# Mutating a nanobody against a DUF5825 family protein

The starting design was a 118-residue nanobody, set against a DUF5825 family protein from Streptosporangiales. Every structure and binding effect described here was computed, and none was measured.

Target sequence: MIAAIPPGATVEAPHPIILGENPVDTVRFVSWLRDRFSDGVIVRWQGSVVSTFAPPDLYHLPPPEGTGGWYQEWRDTFALGLFYFRRGPGFIQIKDVRDPAASASFVLDEGPLTRTFTRCLVPCSLAELQGDEREAAEALLEENLLLRAGDLVVTLPNRMKRWPVPAMAL

Starting nanobody: QVQLVESGGGLVQAGGSLRLSCAASGSTSSIRAMGWYRQAPGKQRDFLAVIIGTRRPKYADSVKGRFTISRDNAKNTAYLQMNSLKVEDTAVYYCAARLPGEVLFSYWGQGTQVTVSS

In silico complex, binder last:
Amino acid sequence: MIAAIPPGATVEAPHPIILGENPVDTVRFVSWLRDRFSDGVIVRWQGSVVSTFAPPDLYHLPPPEGTGGWYQEWRDTFALGLFYFRRGPGFIQIKDVRDPAASASFVLDEGPLTRTFTRCLVPCSLAELQGDEREAAEALLEENLLLRAGDLVVTLPNRMKRWPVPAMAL
Amino acid sequence: QVQLVESGGGLVQAGGSLRLSCAASGSTSSIRAMGWYRQAPGKQRDFLAVIIGTRRPKYADSVKGRFTISRDNAKNTAYLQMNSLKVEDTAVYYCAARLPGEVLFSYWGQGTQVTVSS
């Protein structure tokens, strides 16, 4: 029933988005954009940000159409491999080079961190997370591995598909 | 090995200010992030603030605008400037540090008592 969008295809977001204005719209759009990029889909979209939103947290995702200012900074920064995750047997590997002065690599072993990271690939309410998952979500937010909009959170890095030299990725 | 020692706690009247310090020693060049937490009697440890490299600091909603975290890399010291203190800020305040690759803090100080009187 549902047709997959092939790699290399181009899609256009159906409506302009104002990031940070509405929490639900923001996290839904970010998760959609992340997933299209994970699938190798070329995305065209129109957007802006409210004054309190920090666009650099999203510079690993396809940039919006626009000129000057942070639009240009986003386009200049955006690159494959800026901020991504890969799944291994019982772990998640994350590389984050969005900020060269604070770059990091993480390996999340089986447990609350991997469960919460995976859970929040679908936008979820921070207030509804309890116990170890709430603690994990707060830690992931501190590292900018999740995005927060109001009470909602969403996992930020896109999935990196295997490239032709997997031994070098180790 | 990282050791953390907090200082600057004490008794202060409501509305007052305190500046906490956290001196790091040992393998301090490997510290990715420093943060502050607090724990009131009978309550869970609460996140207050974190600073990672040169990134903009992050704060818990309950202290945003009143508390400021900073870090002096030359002294391997983190600071928490606490303004407009309230009685509910009374707690033991802990400094924490984490290394590259860690998402959870693995090094903790012994804590310093802050008491805010009305």
């Amino acid at each position: 029933m549902i047709a997959a969008i092939p790699p290399g295809a181009t899609v256009e977001a159906p409506h302009p988005i104002i990031l940070g204005e509405n929490p639900v719209d923001t996290v839904r759009f970010v998760s959609w954009l992340r997933d299209r990029f994970s699938d190798g889909v070329i995305v065209r979209w129109q957007g802006s940000v409210v004054s309190t939103f920090a666009p650099p947290d999203l510079y690993h995702l396809p940039p919006p159409e626009g000129t000057g200012g942070w639009y240009q900074e986003w386009r200049d920064t955006f690159a494959l491999g800026l901020f991504y995750f890969r799944r291994g047997p019982g772990f998640i590997q994350i590389k984050d080079v969005r900020d060269p002065a604070a770059s990091a690599s993480f390996v999340l072993d089986e447990g609350p961190l991997t469960r919460t990271f995976t859970r929040c690939l679908v936008p979820c309410s921070l207030a509804e997370l309890q116990g170890d998952e709430r603690e994990a979500a707060e830690a992931l937010l501190e590292e900018n591995l999740l995005l927060r909009a109001g009470d909602l959170v969403v996992t930020l890095p896109n999935r990196m598909k295997r490239w032709p030299v997997p031994a070098m990725a180790l | 090995q990282v050791q953390l020692v907090e200082s600057g706690g004490g008794l202060v009247q409501a509305g007052g200010s305190l500046r906490l310090s956290c001196a790091a020693s040992g393998s301090t060049s490997s510290i990715r992030a420093m943060g502050w937490y607090r724990q009131a009697p009978g309550k869970q440890r609460d996140f207050l603030a974190v600073i990672i490299g040169t990134r903009r600091p992050k704060y818990a909603d309950s202290v945003k605008g009143r508390f400021t975290i900073s870090r002096d890399n030359a002294k391997n010291t983190a600071y928490l400037q606490m303004n407009s203190l309230k009685v509910e800020d009374t707690a033991v305040y802990y400094c924490a540090a984490r290394l590259p690759g860690e998402v959870l803090f693995s090094y903790w100080g012994q804590g310093t008592q802050v008491t805010v009187s009305s």

Residues are numbered sequentially along each chain, with no antibody numbering scheme.

The nanobody sat over the target's Glu142 and Glu143, neighbors in a helix. Its Tyr37, Phe47, Val50 and Lys58 surrounded Glu142, while Arg32, Ile52 and Arg55 met Glu143, and Arg98 paired with both. In CDR3, Val103 lay against the target's Phe106, Leu108, Leu113 and Ala139, with Leu104 also touching Leu113. In the framework, Asp61 formed a salt bridge with the target's Arg148.

Each mutation was made in the template, meaning the best design up to that point, and judged against it.

## Gly101→Leu

Gly101→Leu, in CDR3, was predicted to be highly damaging. The glycine had only grazed the target's Ser105, Phe106 and Val107, and with leucine the nanobody could not be placed reliably. There may be little room for a side chain here, or the loop may need glycine's flexibility.

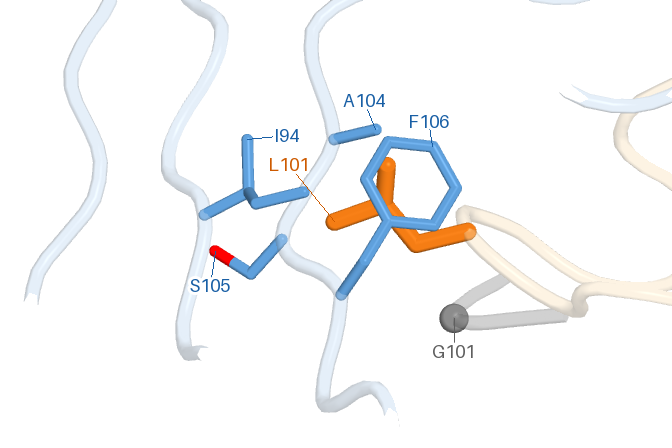
Gly101→Leu overlaid on the template's pose near Ile94, Ala104, Ser105 and Phe106, with the old residue in gray, the new in orange and the target in blue. Dashes in these pictures mark polar contacts in a single prediction; only those that persist from model to model count as bonds in the text.

## Arg32→Met

With Arg32→Met in CDR1, predicted affinity was much lower. Arginine had formed a salt bridge with the target's Glu143 and hydrogen bonded to the backbone of Ala102 and Ser103. Methionine is long but has neither charge nor a side-chain donor, which probably explains why no dependable binding mode emerged.

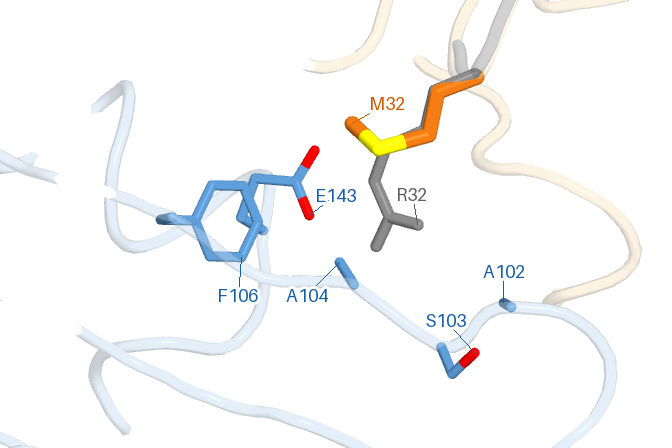
Arg32→Met overlaid on the template's pose, with the target's Ala102, Ser103, Ala104, Phe106 and Glu143.

## Phe105→Tyr

The CDR3 mutation Phe105→Tyr was predicted to be advantageous. Phenylalanine had merely brushed the target's Glu142, whereas tyrosine hydrogen bonded to it. The added hydroxyl apparently gave the carboxylate another partner without sacrificing the ring. This design became the template.

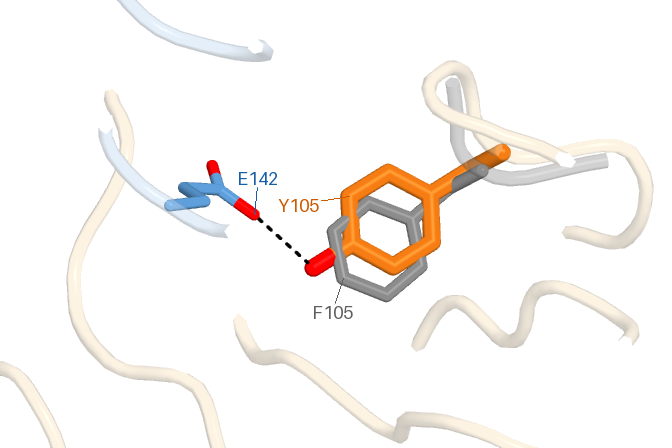
Phe105→Tyr beside the target's Glu142.

## Ile52→Tyr

The design carrying Ile52→Tyr in CDR2 was predicted to bind far more weakly. Isoleucine had rested against the target's Glu143, and tyrosine left the complex uncertain. A large ring may not fit so close to the arginines gathered around that glutamate.

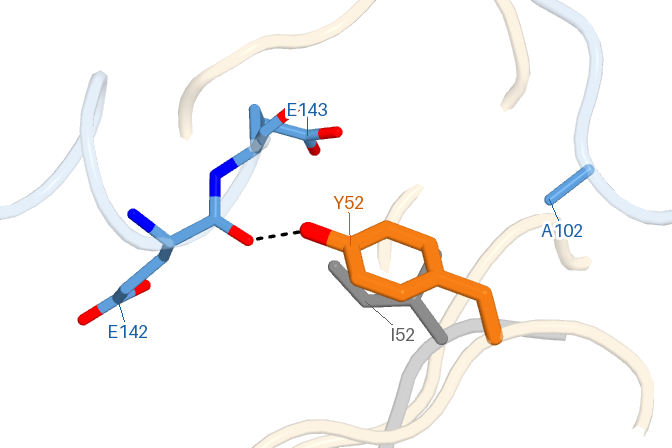
Ile52→Tyr with the target's Ala102, Glu142 and Glu143.

## Lys58→Asn

For Lys58→Asn, also in CDR2, the predicted effect was negative. Lysine had lain along the target's Glu142 and hydrogen bonded to Asn144 and the backbone of Leu141. Asparagine kept only the bond to Asn144, presumably being too short to reach the rest.

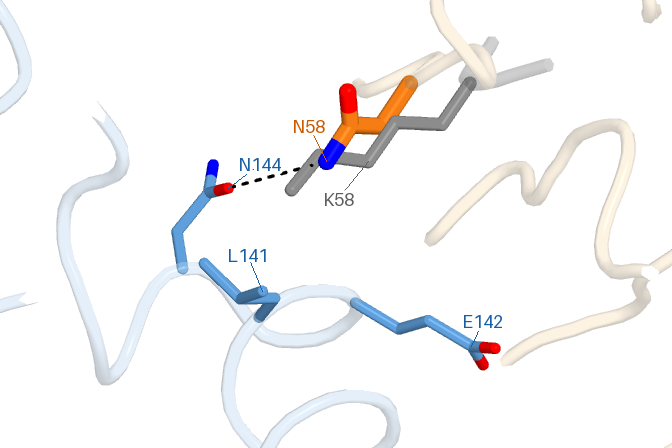
Lys58→Asn with the target's Leu141, Glu142 and Asn144.

## Lys58→Tyr

Predicted affinity fell sharply with Lys58→Tyr, and no trustworthy pose was found. Tyrosine has length and can donate a hydrogen bond, but its rigid, neutral ring probably could not follow lysine's path past the target's Glu142 to Leu141 and Asn144.

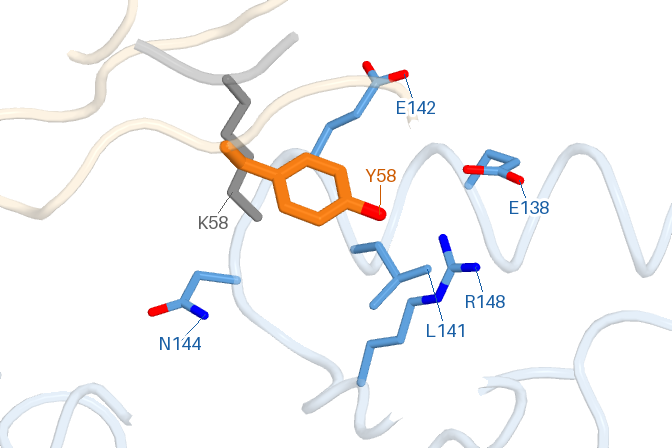
Lys58→Tyr among the target's Glu138, Leu141, Glu142, Asn144 and Arg148.

## Arg98→Trp

Arg98→Trp, in CDR3, was predicted to be very harmful. Arginine had formed salt bridges with the target's Glu142 and Glu143, while also lying against the latter. Tryptophan put uncharged bulk beside these acids, a likely reason the model could not settle on a complex.

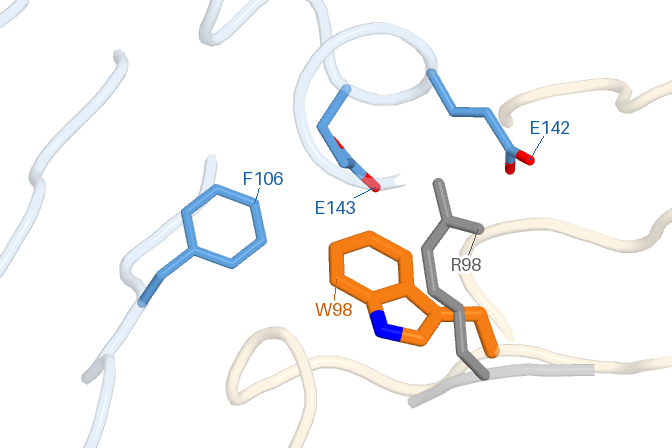
Arg98→Trp overlaid on the template's pose, with the target's Phe106, Glu142 and Glu143.

## Arg98→His

The predicted effect of Arg98→His was strongly negative, again without a reliable pose. Histidine is smaller than tryptophan, so bulk alone seems an unlikely explanation. Short and mostly uncharged at neutral pH, it probably could not link the target's glutamates as arginine had.

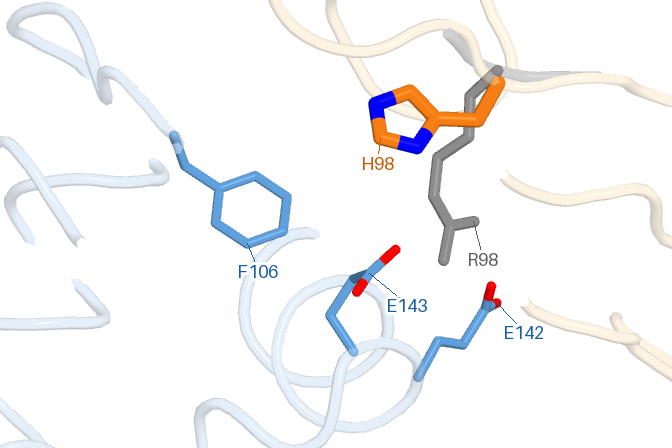
Arg98→His overlaid on the template's pose, with the target's Phe106, Glu142 and Glu143.

## Val50→Asp

Val50→Asp, in CDR2, gave a much lower predicted affinity. Valine had provided a nonpolar surface against the target's Glu142, and with aspartate the placement became doubtful. Repulsion between adjacent carboxylates, along with the cost of shielding them from water, is a plausible cause.

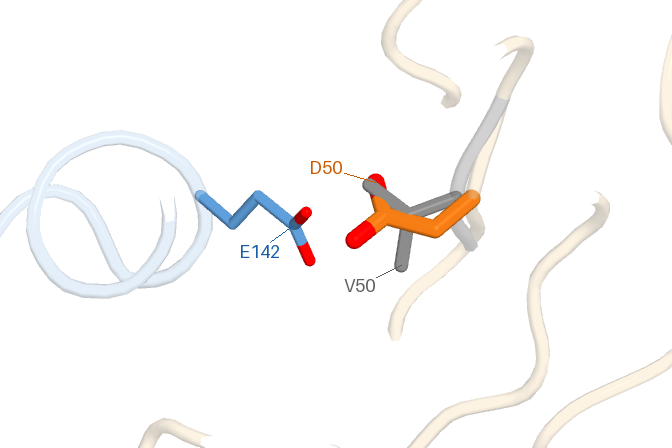
Val50→Asp overlaid on the template's pose, beside the target's Glu142.

## Lys58→Leu

With Lys58→Leu, the nanobody was predicted to bind much more weakly and had no well-defined position. Leucine might mimic lysine's hydrocarbon stem against the target's Glu142, but it cannot supply the hydrogen bonds to Leu141 and Asn144. Nonpolar contact alone seemed insufficient.

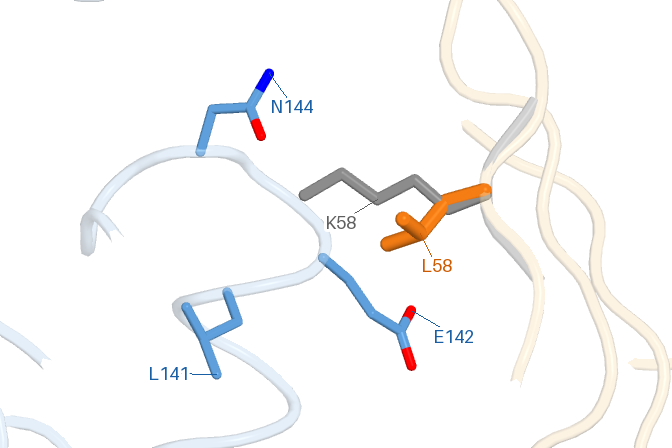
Lys58→Leu overlaid on the template's pose, with the target's Leu141, Glu142 and Asn144.

## Lys58→Arg

Lys58→Arg was predicted to be harmful. Arginine preserved the contact with the target's Glu142 and the hydrogen bond to the Leu141 backbone, but lost the bond to Asn144, which asparagine had kept. Of the residues tried, only lysine made all these contacts, suggesting that its reach and compact tip mattered beyond its charge.

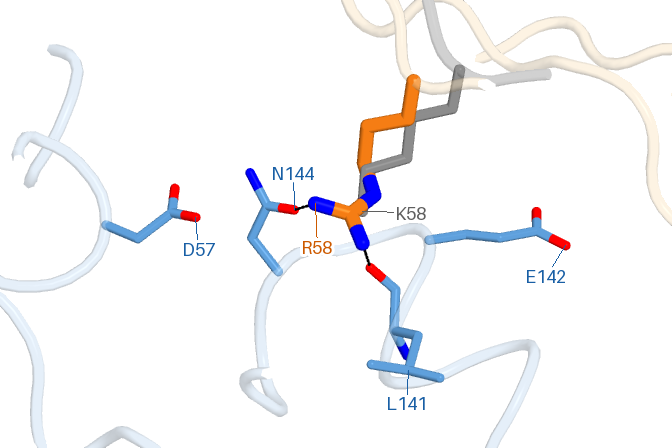
Lys58→Arg with the target's Asp57, Leu141, Glu142 and Asn144.

## Arg98→Tyr

Predicted affinity was far lower for Arg98→Tyr, which yielded no convincing complex. A hydroxyl can donate a hydrogen bond to a carboxylate, but apparently could not replace salt bridges to the target's Glu142 and Glu143. Like tryptophan and histidine, tyrosine lacks arginine's flexibility and dependable positive charge.

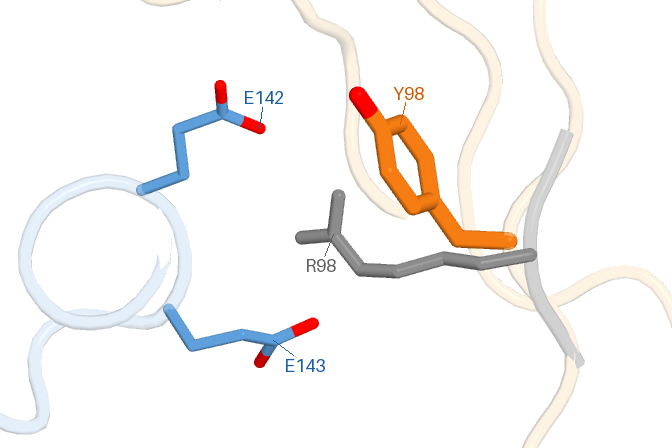
Arg98→Tyr with the target's Glu142 and Glu143.

## Arg32→Lys

Arg32→Lys was predicted to be severely damaging, and the pose was left in doubt. Lysine retained the charge, so charge was seemingly not enough. Arginine's broad guanidinium group may be needed to engage the target's Glu143 and the Ala102–Ser103 backbone at once.

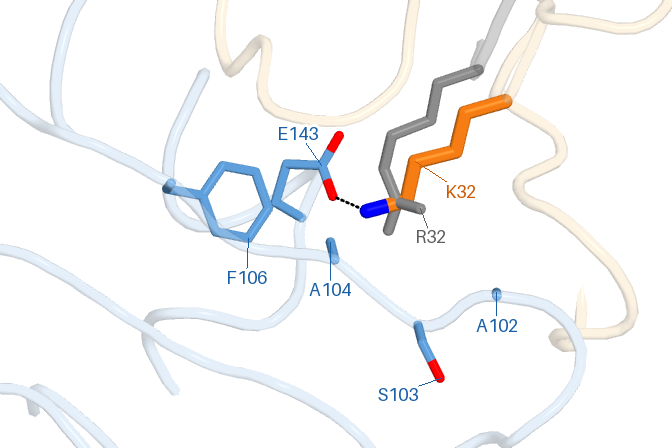
Arg32→Lys with the target's Ala102, Ser103, Ala104, Phe106 and Glu143.

## Val103→Leu

The design with Val103→Leu in CDR3 was predicted to bind more tightly. In the template, valine had touched the target's Phe106, Leu113, Ala139 and Leu140. Leucine kept Phe106 and Leu113 but exchanged the others for Glu143 and Leu145, so the longer side chain may have fitted this largely nonpolar patch better.

Elsewhere, the nanobody's Tyr105 settled against Glu142, and Asp61 regained its salt bridge with the target's Arg148, which the template had lacked. These shifts may also have contributed. This design became the template.

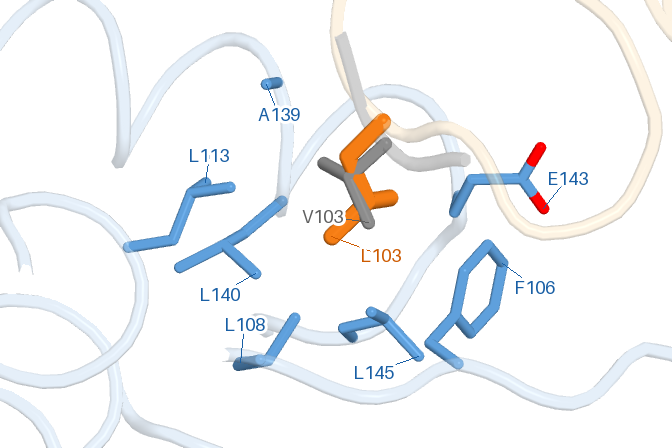
Val103→Leu among the target's Phe106, Leu108, Leu113, Ala139, Leu140, Glu143 and Leu145.

## Arg32→Pro

Arg32→Pro had a large negative predicted effect. Proline made no lasting contact with the target, giving up arginine's bonds to Ala102, Ser103 and Glu143. The nanobody's Arg55 gained a hydrogen bond to the Glu143 backbone, but the bridge between Asp61 and the target's Arg148 disappeared. As with methionine and lysine, losing the guanidinium group was the likely problem.

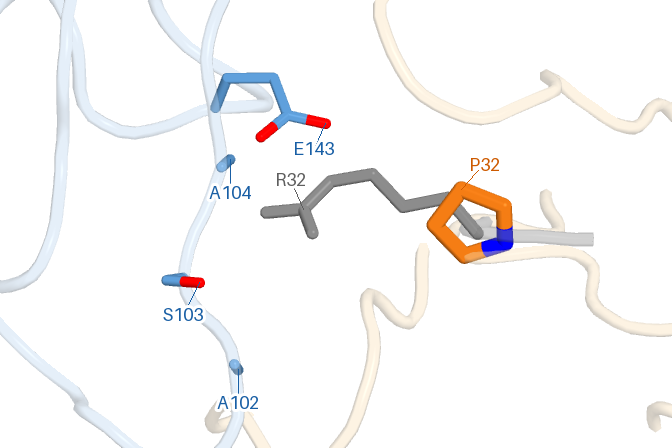
Arg32→Pro with the target's Ala102, Ser103, Ala104 and Glu143.

## The resulting design

The best design carried Val103→Leu/Phe105→Tyr. Its predicted affinity was much higher than that of the starting nanobody, and its interface was modelled with confidence.

Final nanobody: QVQLVESGGGLVQAGGSLRLSCAASGSTSSIRAMGWYRQAPGKQRDFLAVIIGTRRPKYADSVKGRFTISRDNAKNTAYLQMNSLKVEDTAVYYCAARLPGELLYSYWGQGTQVTVSS

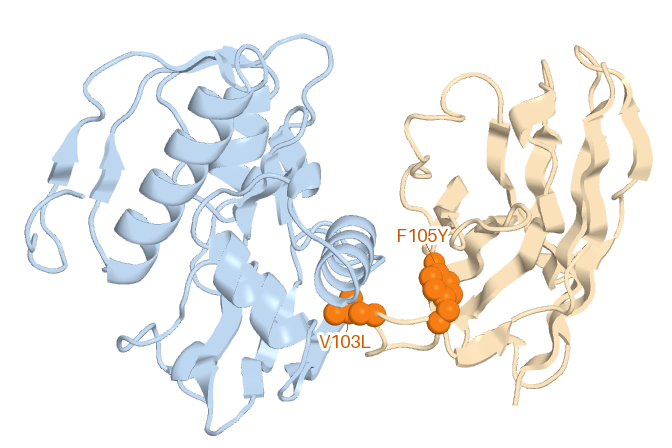
The final complex, with the target in pale blue, the nanobody in pale orange and the mutated side chains as orange spheres.

## What this target wants from a binder

The predictions favored a binder built around the target's Glu142 and Glu143. On the nanobody, that meant arginine at 98 to bridge both acids, arginine at 32 to join Glu143 to the Ala102–Ser103 backbone, and lysine at 58 to reach Leu141 and Asn144. Tyrosine at 105 offered Glu142 a hydrogen bond, while leucine at 103 suited the patch formed by Phe106, Leu113 and Leu145. The binder's Tyr37, Phe47, Arg55 and Asp61 also contacted the target, but were never varied.

The predictions argued against an acid in place of the binder's Val50, and against extra bulk at Ile52 or Gly101, though each was tested with only one replacement. They also disfavored aromatic rings at 58 and 98, and even charge-preserving swaps at 32 and 58. What they rewarded were small additions, a hydroxyl or a single carbon, that left the charged network in place.